Student: My starting design is a nanobody against RusA, a bacterial crossover junction endodeoxyribonuclease. How does it sit on the target?

Target: MNYEIFLPFPPTVNHYYVKSRRGIYISKKGRQFREKVADSINEQLPGVVIGDDDRLKVSVTLHPMDKRKRDVDNYNKALLDAITHAGLWGDDSQVDQLFNYRGEIVKGGMCVVKIEPAEEIKSKFG

Starting nanobody: QVQLVESGGGLVQPGRSLRLSCAASGYDFRRNYHAWYRQAPGKQRELVASIISSSFIYYADSVKGRFTISRDNGKNTVYLQMNSLKPEDTAVYYCNVTPRDYWGQGTQVTVSS

This is the structural model for those sequences.
Amino acid sequence: MNYEIFLPFPPTVNHYYVKSRRGIYISKKGRQFREKVADSINEQLPGVVIGDDDRLKVSVTLHPMDKRKRDVDNYNKALLDAITHAGLWGDDSQVDQLFNYRGEIVKGGMCVVKIEPAEEIKSKFG
Amino acid sequence: QVQLVESGGGLVQPGRSLRLSCAASGYDFRRNYHAWYRQAPGKQRELVASIISSSFIYYADSVKGRFTISRDNGKNTVYLQMNSLKPEDTAVYYCNVTPRDYWGQGTQVTVSS
């Protein structure tokens, strides 16, 4: 299987979750992001569900809306959680390989997520 | 073969409305995102609006609140509803699909008294 999906630019993990006295919860920004991700996936890949036993290679290209400095790996928790919540795969623990890329600026911001079968590991330490 | 056919352009008075349509064929419509661009004489082509999903839409500042992009996945058609038209909206409007990067032939919109 090979999928390429276009999703909204994710919030950072710190904006996705909220600390409270009873634990950590999804923020309002996080819930809005989840909804937009679910809608995007349902429209681009209607009826697609990746099997729970599939091991995945996920490539994330971030296209920010402006030139502000950003660490490319600050968005993975929010993004993978939202994809899991949308039901495209069973659990983000299925992701064996995760690649992060910095893309060109795009008006409005967005990201491209490619999902492929995980590659065979050539070394036990690699 | 990929085809994008725009329609719905015309000559209208300021303050009136037009609805542009882009009929698409030859590719997996749902797995691509769509945009409207426009080009006025002597100017560079500019992005007007793009739609990745019903919940993920971008508008240029110059058209926010006046233009609405939408699509019908059952008809493989993208729409641009243009309300409160102004003379500066005069341009050829082009439909675009990405990542395939195909363009239609364009439809002329002229807003004049």

Tutor: Every structure and binding outcome here is a computer prediction, with nothing measured. Numbering runs sequentially along each chain, without an antibody scheme.

The binder's Y33, I52 and P99 gather around F6 on a target strand. In CDR2, S53, S54 and S55 hydrogen-bond to S40, E43 and D39 of a target helix, and framework R71 forms a salt bridge with that E43. The binder's F56 rests against the target's L7, P8 and M110, Y58 against its K107 and G108, and R30 and R31 against its P46 and L45.

Student: Can you tell me whether S53→H/Y58→A/T98→H improves or worsens predicted binding?

Tutor: It worsens it greatly, leaving no reliable pose. S53 had hydrogen-bonded to the target's S40 and Y58 had covered its K107 and G108, while T98 only grazed its F6. With three mutations at once, none can be singled out.

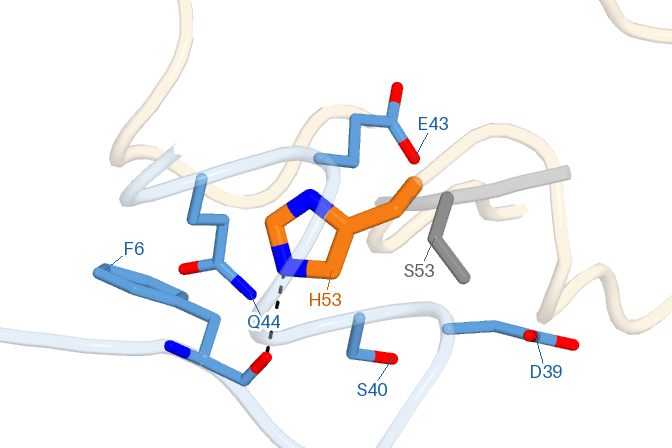
S53→H near the target's D39, S40 and E43, with the old side chain gray, the new one orange and target residues blue. Dashes in these pictures mark polar contacts in a single prediction; a bond that most other predictions lack is treated as absent in the text.

Student: Is the R30→Q/R31→K/Y58→D variant a weaker or stronger partner?

Tutor: Much weaker, the prediction says, and its placement is uncertain. The CDR1 arginines had leaned on the target's P46 and L45. Shortening them might cost contact, as might trading the ring at 58 for a small acid.

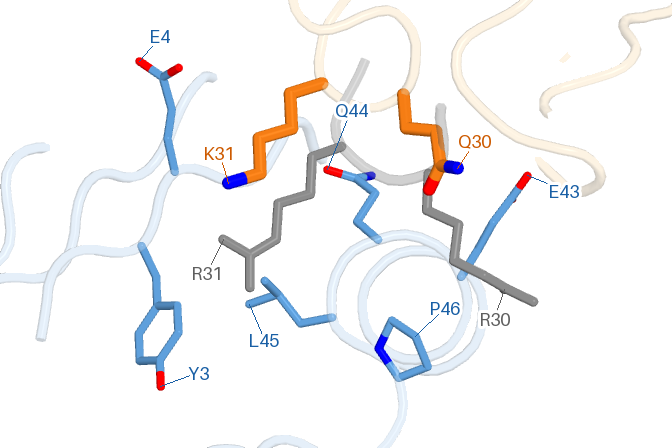
R30→Q and R31→K near the target's Q44, L45 and P46.

Student: Does S54→Y weaken the interaction?

Tutor: Yes, the modelled interaction weakens sharply. This CDR2 serine held the target's E43 through both backbone and side chain. Tyrosine cannot put its hydroxyl in the same spot, but without a trustworthy pose the cause stays unclear.

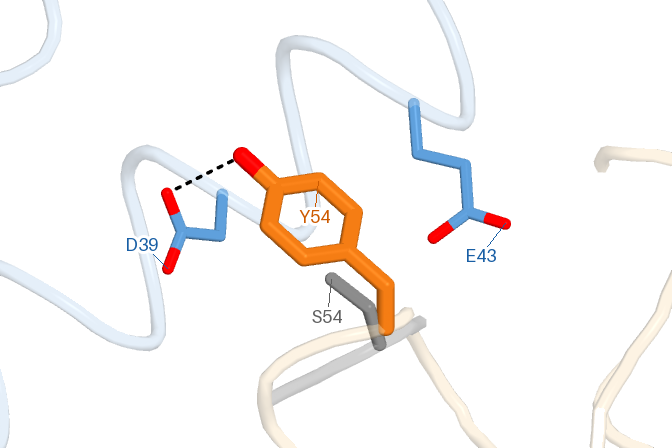
S54→Y beside the target's D39 and E43.

Student: Would I52→V/S54→E/Y58→L be considered affinity-maturing?

Tutor: No, predicted affinity erodes badly, and no clear pose emerges. Valine offers less surface to the target's F6, glutamate brings negative charge toward its E43, and leucine replaces the ring over its K107. Any of these could contribute.

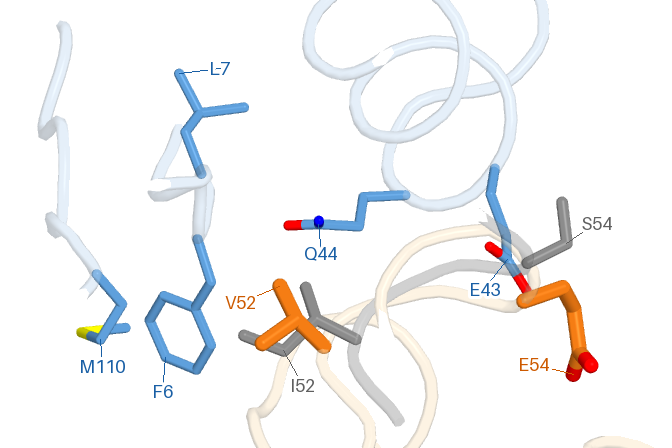
I52→V and S54→E near the target's F6, L7 and E43.

Student: Is F56→S worth synthesizing if my goal is tighter binding?

Tutor: Yes, it is predicted to bind better, and it becomes the incumbent, the best design so far. The CDR2 phenylalanine had lain against the target's L7, P8 and M110, whereas serine just brushes its P8, K36 and S40. The binder's S55 loses touch with the target's K36, but I52 now reaches its L7. Perhaps removing the ring lets the loop settle better.

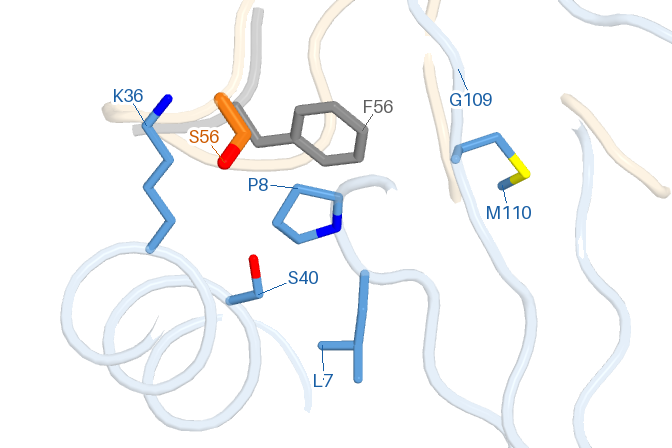
F56→S among the target's L7, P8, K36 and M110.

Student: Relative to the incumbent, would R100→Y be expected to raise or lower binding?

Tutor: Neither; binding would likely stay about the same, so R100 remains. In this design, neither side chain at that CDR3 position keeps a lasting contact with the target.

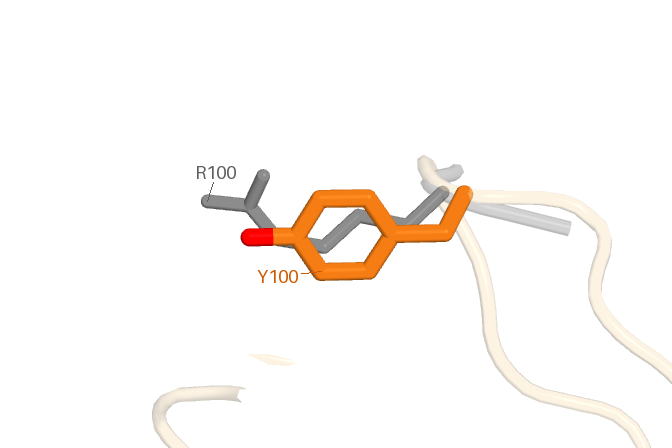
R100→Y, with no target residue close enough to be drawn.

Student: Does R30→K/S53→G/S54→R improve or worsen binding?

Tutor: It worsens predicted binding severely, with no dependable pose. R30 had touched the target's Q44 and P46, S53 its D39 and S40, and S54 its E43. Arginine might seem suited to that acidic helix, but any benefit fails to show in this combination.

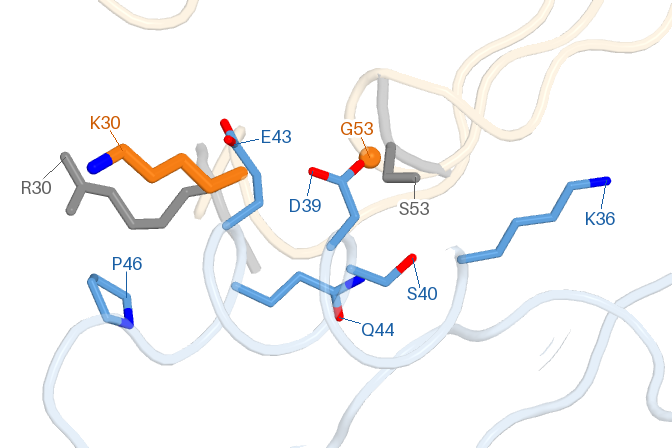
R30→K and S53→G near the target's D39, S40, Q44 and P46.

Student: Is the P99→I variant a weaker or stronger partner?

Tutor: Stronger, by prediction, and it becomes the incumbent. Proline at this CDR3 position met only the target's F6, while isoleucine also reaches its H63 and M110. The wider hydrophobic contact seems to outweigh losing R71's salt bridge to the target's E43.

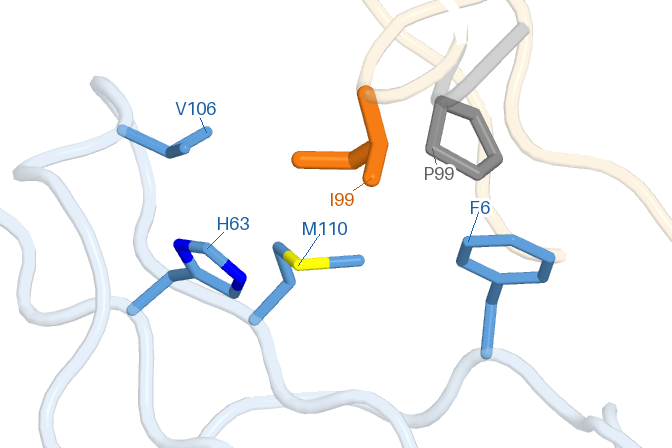
P99→I beside the target's F6, H63 and M110.

Student: Does N32→K/Y58→F/D101→E weaken the interaction?

Tutor: No, the modelled interaction tightens, and all three mutations carry forward. N32 in CDR1 scarcely reached the target's F6; lysine lies against it and forms a salt bridge with its E4. F58 keeps the tyrosine's contacts, and position 101 stays off the interface.

The binder's R100 switches its salt bridge from the target's E4 to E104, which I99 now touches too. I52 gains a backbone hydrogen bond to the target's Q44, while Y33 leaves its V106. The lysine is a plausible contributor, but it is not isolated.

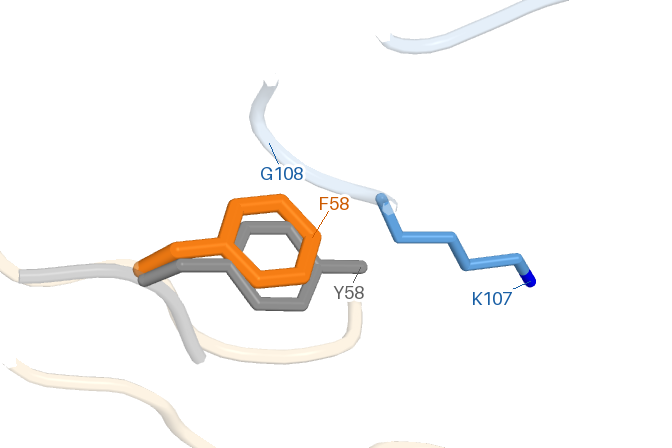
Y58→F against the target's K107 and G108.

Student: Would R31→Q/I52→Y/S53→N count as affinity-maturing?

Tutor: No, computed affinity drops steeply, and the pose is unresolved. I52 had nestled against the target's F6, L7 and P8, where tyrosine may be too bulky. R31's contact with the target's L45 and S53's with its S40 are also at stake.

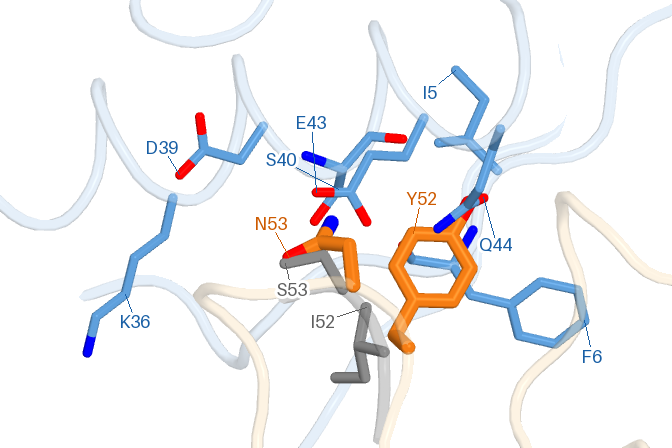
I52→Y and S53→N, laid onto the earlier design's pose, near the target's F6, S40 and Q44.

Student: Is F58→D worth making for tighter binding?

Tutor: No, it is expected to bind far worse. The ring had covered the target's K107 and G108, which aspartate hardly reaches. R30 also loses a hydrogen bond to the target's E43 backbone, and K32 its contact with the target's F6. Covering the lysine seems to matter more than offering it an opposite charge.

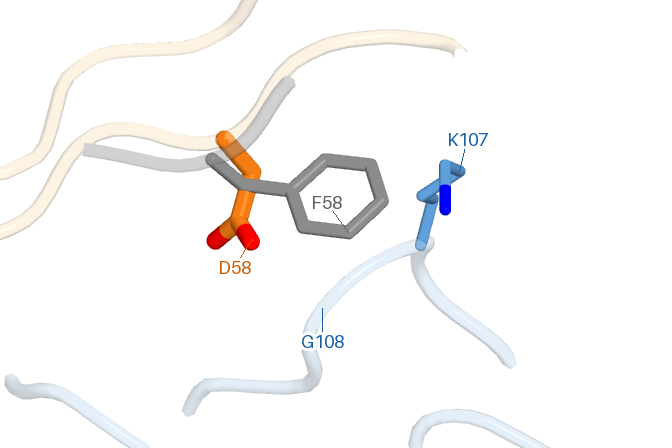
F58→D beside the target's K107 and G108.

Student: Would F58→M be expected to raise or lower binding?

Tutor: Lower it, most likely by a lot. Methionine still meets the target's K107 but misses G108. The same R30 and K32 contacts disappear, as does framework L47's contact with that K107. A flexible hydrophobic chain apparently cannot stand in for a flat ring.

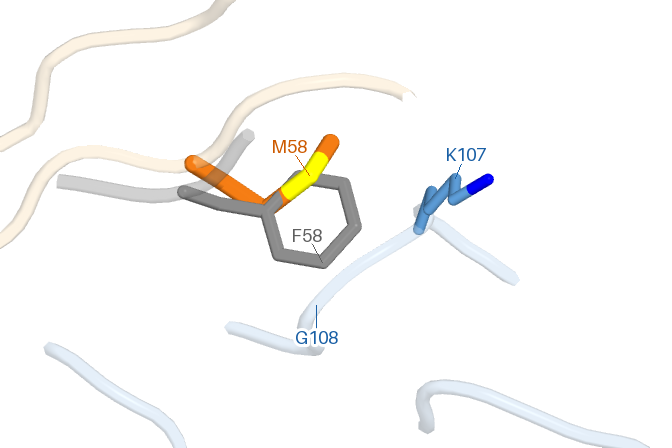
F58→M next to the target's K107 and G108.

Student: Can you tell me whether Y33→S/S54→N/R100→L improves or worsens binding?

Tutor: It worsens it markedly in the prediction, which settles on no pose. Serine removes the ring touching the target's F6 and M110, and asparagine alters a hydrogen-bond partner of its E43. Leucine cannot reproduce R100's salt bridge to the target's E104 or hydrogen bond to its I105 backbone. Their separate costs are unknown.

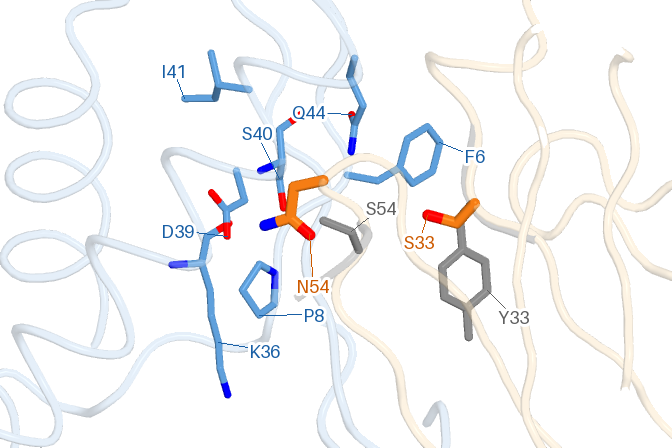
Y33→S and S54→N, laid onto the earlier design's pose, near the target's F6, P8 and D39.

Student: Is the F58→A variant a weaker or stronger partner?

Tutor: Far weaker, as modelled. Alanine only skims the target's K107 and G108. K32 lets go of the target's E4 and F6, and R30 of its E43 backbone. These losses in CDR1 suggest that the ring at 58 steadies the whole binder.

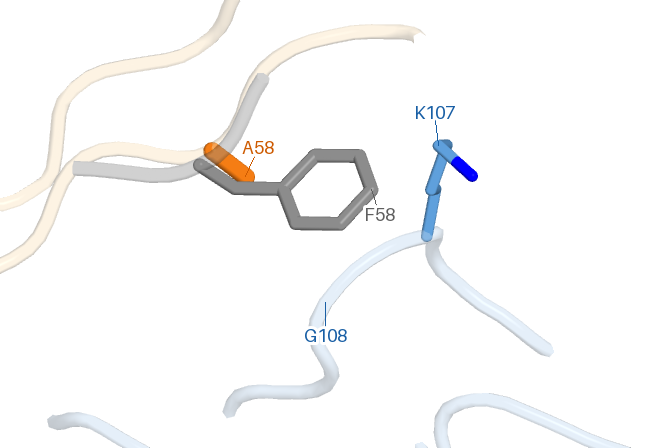
F58→A facing the target's K107 and G108.

Student: Does K32→F/S54→Y/I99→R weaken the interaction?

Tutor: Yes, the predicted interaction weakens drastically, with no credible pose. Phenylalanine cannot keep K32's salt bridge to the target's E4, and arginine puts a charge where I99 met its H63, E104 and M110. S54→Y already fared badly alone, so the other two cannot be judged.

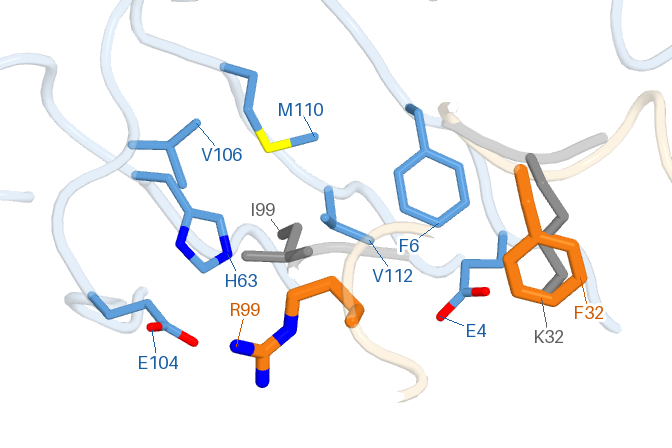
K32→F and I99→R, laid onto the earlier design's pose, near the target's E4, F6, H63 and M110.

Student: Would R31→F/S53→N/R100→T be considered affinity-maturing?

Tutor: No, expected affinity falls a long way, and the binder finds no convincing placement. R31 had touched the target's L45, S53 its S40, and R100 its E104 and I105. Asparagine may crowd the helix, but it has never been tried alone.

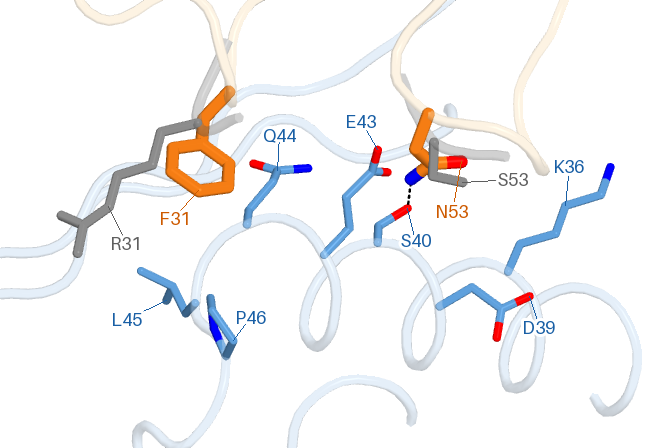
R31→F and S53→N near the target's S40, L45 and P46.

Student: Is I52→N/S56→P/F58→L worth synthesizing for tighter binding?

Tutor: No, it is predicted to bind much worse, without a well-defined pose. Asparagine puts a polar group by the target's F6, L7 and P8, and leucine removes the ring over its K107 and G108. S56 made only glancing contact, though proline could distort CDR2.

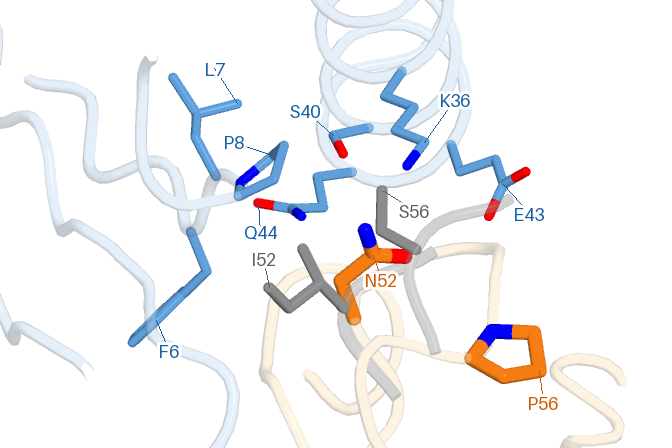
I52→N and S56→P, laid onto the earlier design's pose, near the target's F6, L7, P8 and K36.

Student: Relative to the incumbent, would K32→N/F58→Y/I99→L be expected to raise or lower binding?

Tutor: Lower it, most likely. Two of these mutations restore starting residues: N32 gives up the salt bridge to the target's E4 and barely meets its F6, while Y58 keeps the ring's contacts. Leucine retains the target's H63 and M110 but not E104.

R100's salt bridge returns from the target's E104 to E4, and R71 regains its E43, while I52 loses its hold on the target's P8 and Q44. This largely reverses the earlier gain, so leucine itself may not be responsible.

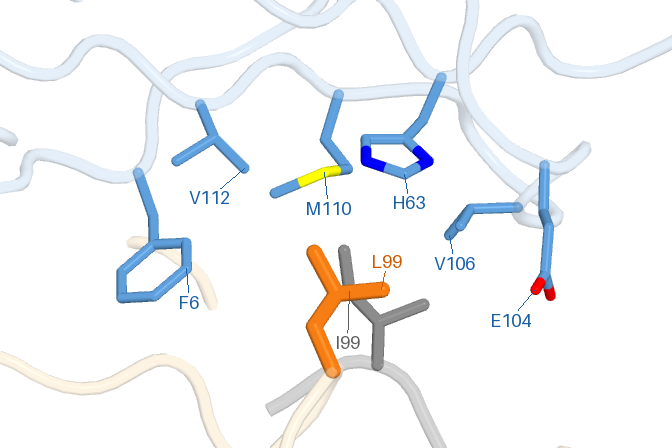
I99→L among the target's F6, H63, E104 and M110.

Student: Does S54→F/T98→G/R100→K improve or worsen binding?

Tutor: It improves predicted binding and becomes the incumbent. F54 gives up serine's side-chain hydrogen bond to the target's E43, but keeps the backbone one and rests against its D39. R71's salt bridge to that E43 returns, while I52's hydrogen bond to the target's Q44 goes. G98 loses threonine's faint contact with the target's F6, and K100 only grazes its E104.

No single mutation can take the credit. The contacts don't explain why phenylalanine is accommodated here when tyrosine fared so poorly in earlier designs.

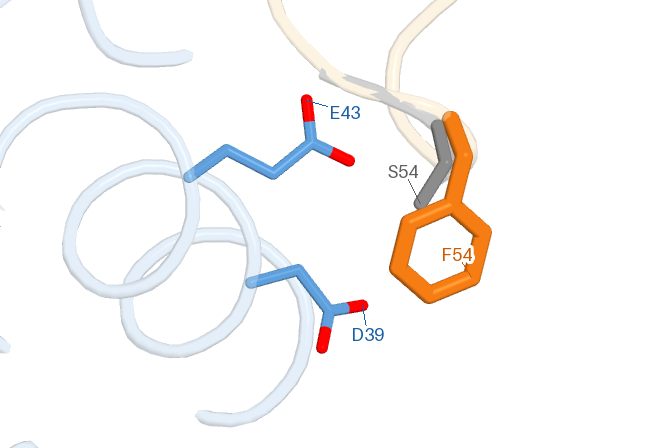
S54→F beside the target's D39 and E43.

Student: Which design is best overall?

Tutor: That last variant, which carries N32→K/S54→F/F56→S/Y58→F/T98→G/P99→I/R100→K/D101→E. It is predicted to bind far better than the start, with a confidently modelled interface.

Final nanobody: QVQLVESGGGLVQPGRSLRLSCAASGYDFRRKYHAWYRQAPGKQRELVASIISFSSIFYADSVKGRFTISRDNGKNTVYLQMNSLKPEDTAVYYCNVGIKEYWGQGTQVTVSS

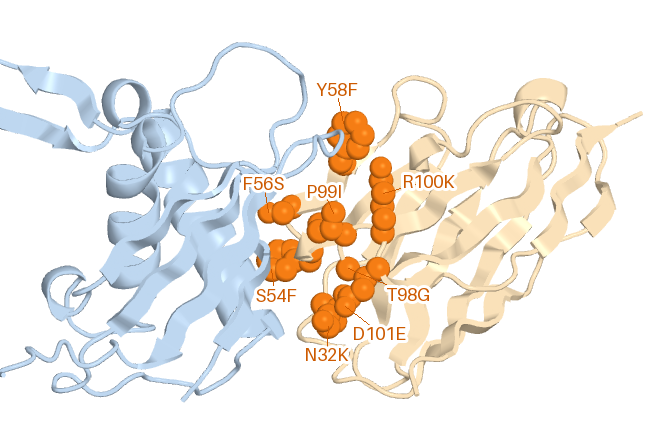
The whole final complex, with the target pale blue, the binder pale orange and side chains that differ from the start as orange spheres.

Student: So what does this target want from a binder?

Tutor: The predictions favor hydrophobic cover for the target's F6, L7, P8, H63 and M110, shared among the binder's Y33, I52 and I99. They also favor an aromatic ring at binder position 58, over the target's K107 and G108, and a small serine over phenylalanine at 56. Positions 56, 58 and 99 have the clearest support, from single mutations.

Around that core, the favored design pairs K32 with the target's E4 and R71 with its E43, and lays R30 and R31 along its P46 and L45. S53 and S55 meet the target's helix at S40 and D39, with F54 between them, though F54 is supported only alongside G98 and K100.

The predictions argue against aspartate, methionine or alanine at 58, and against tyrosine at 54. Replacing I52 or S53 also looks risky, although those mutations always came with others.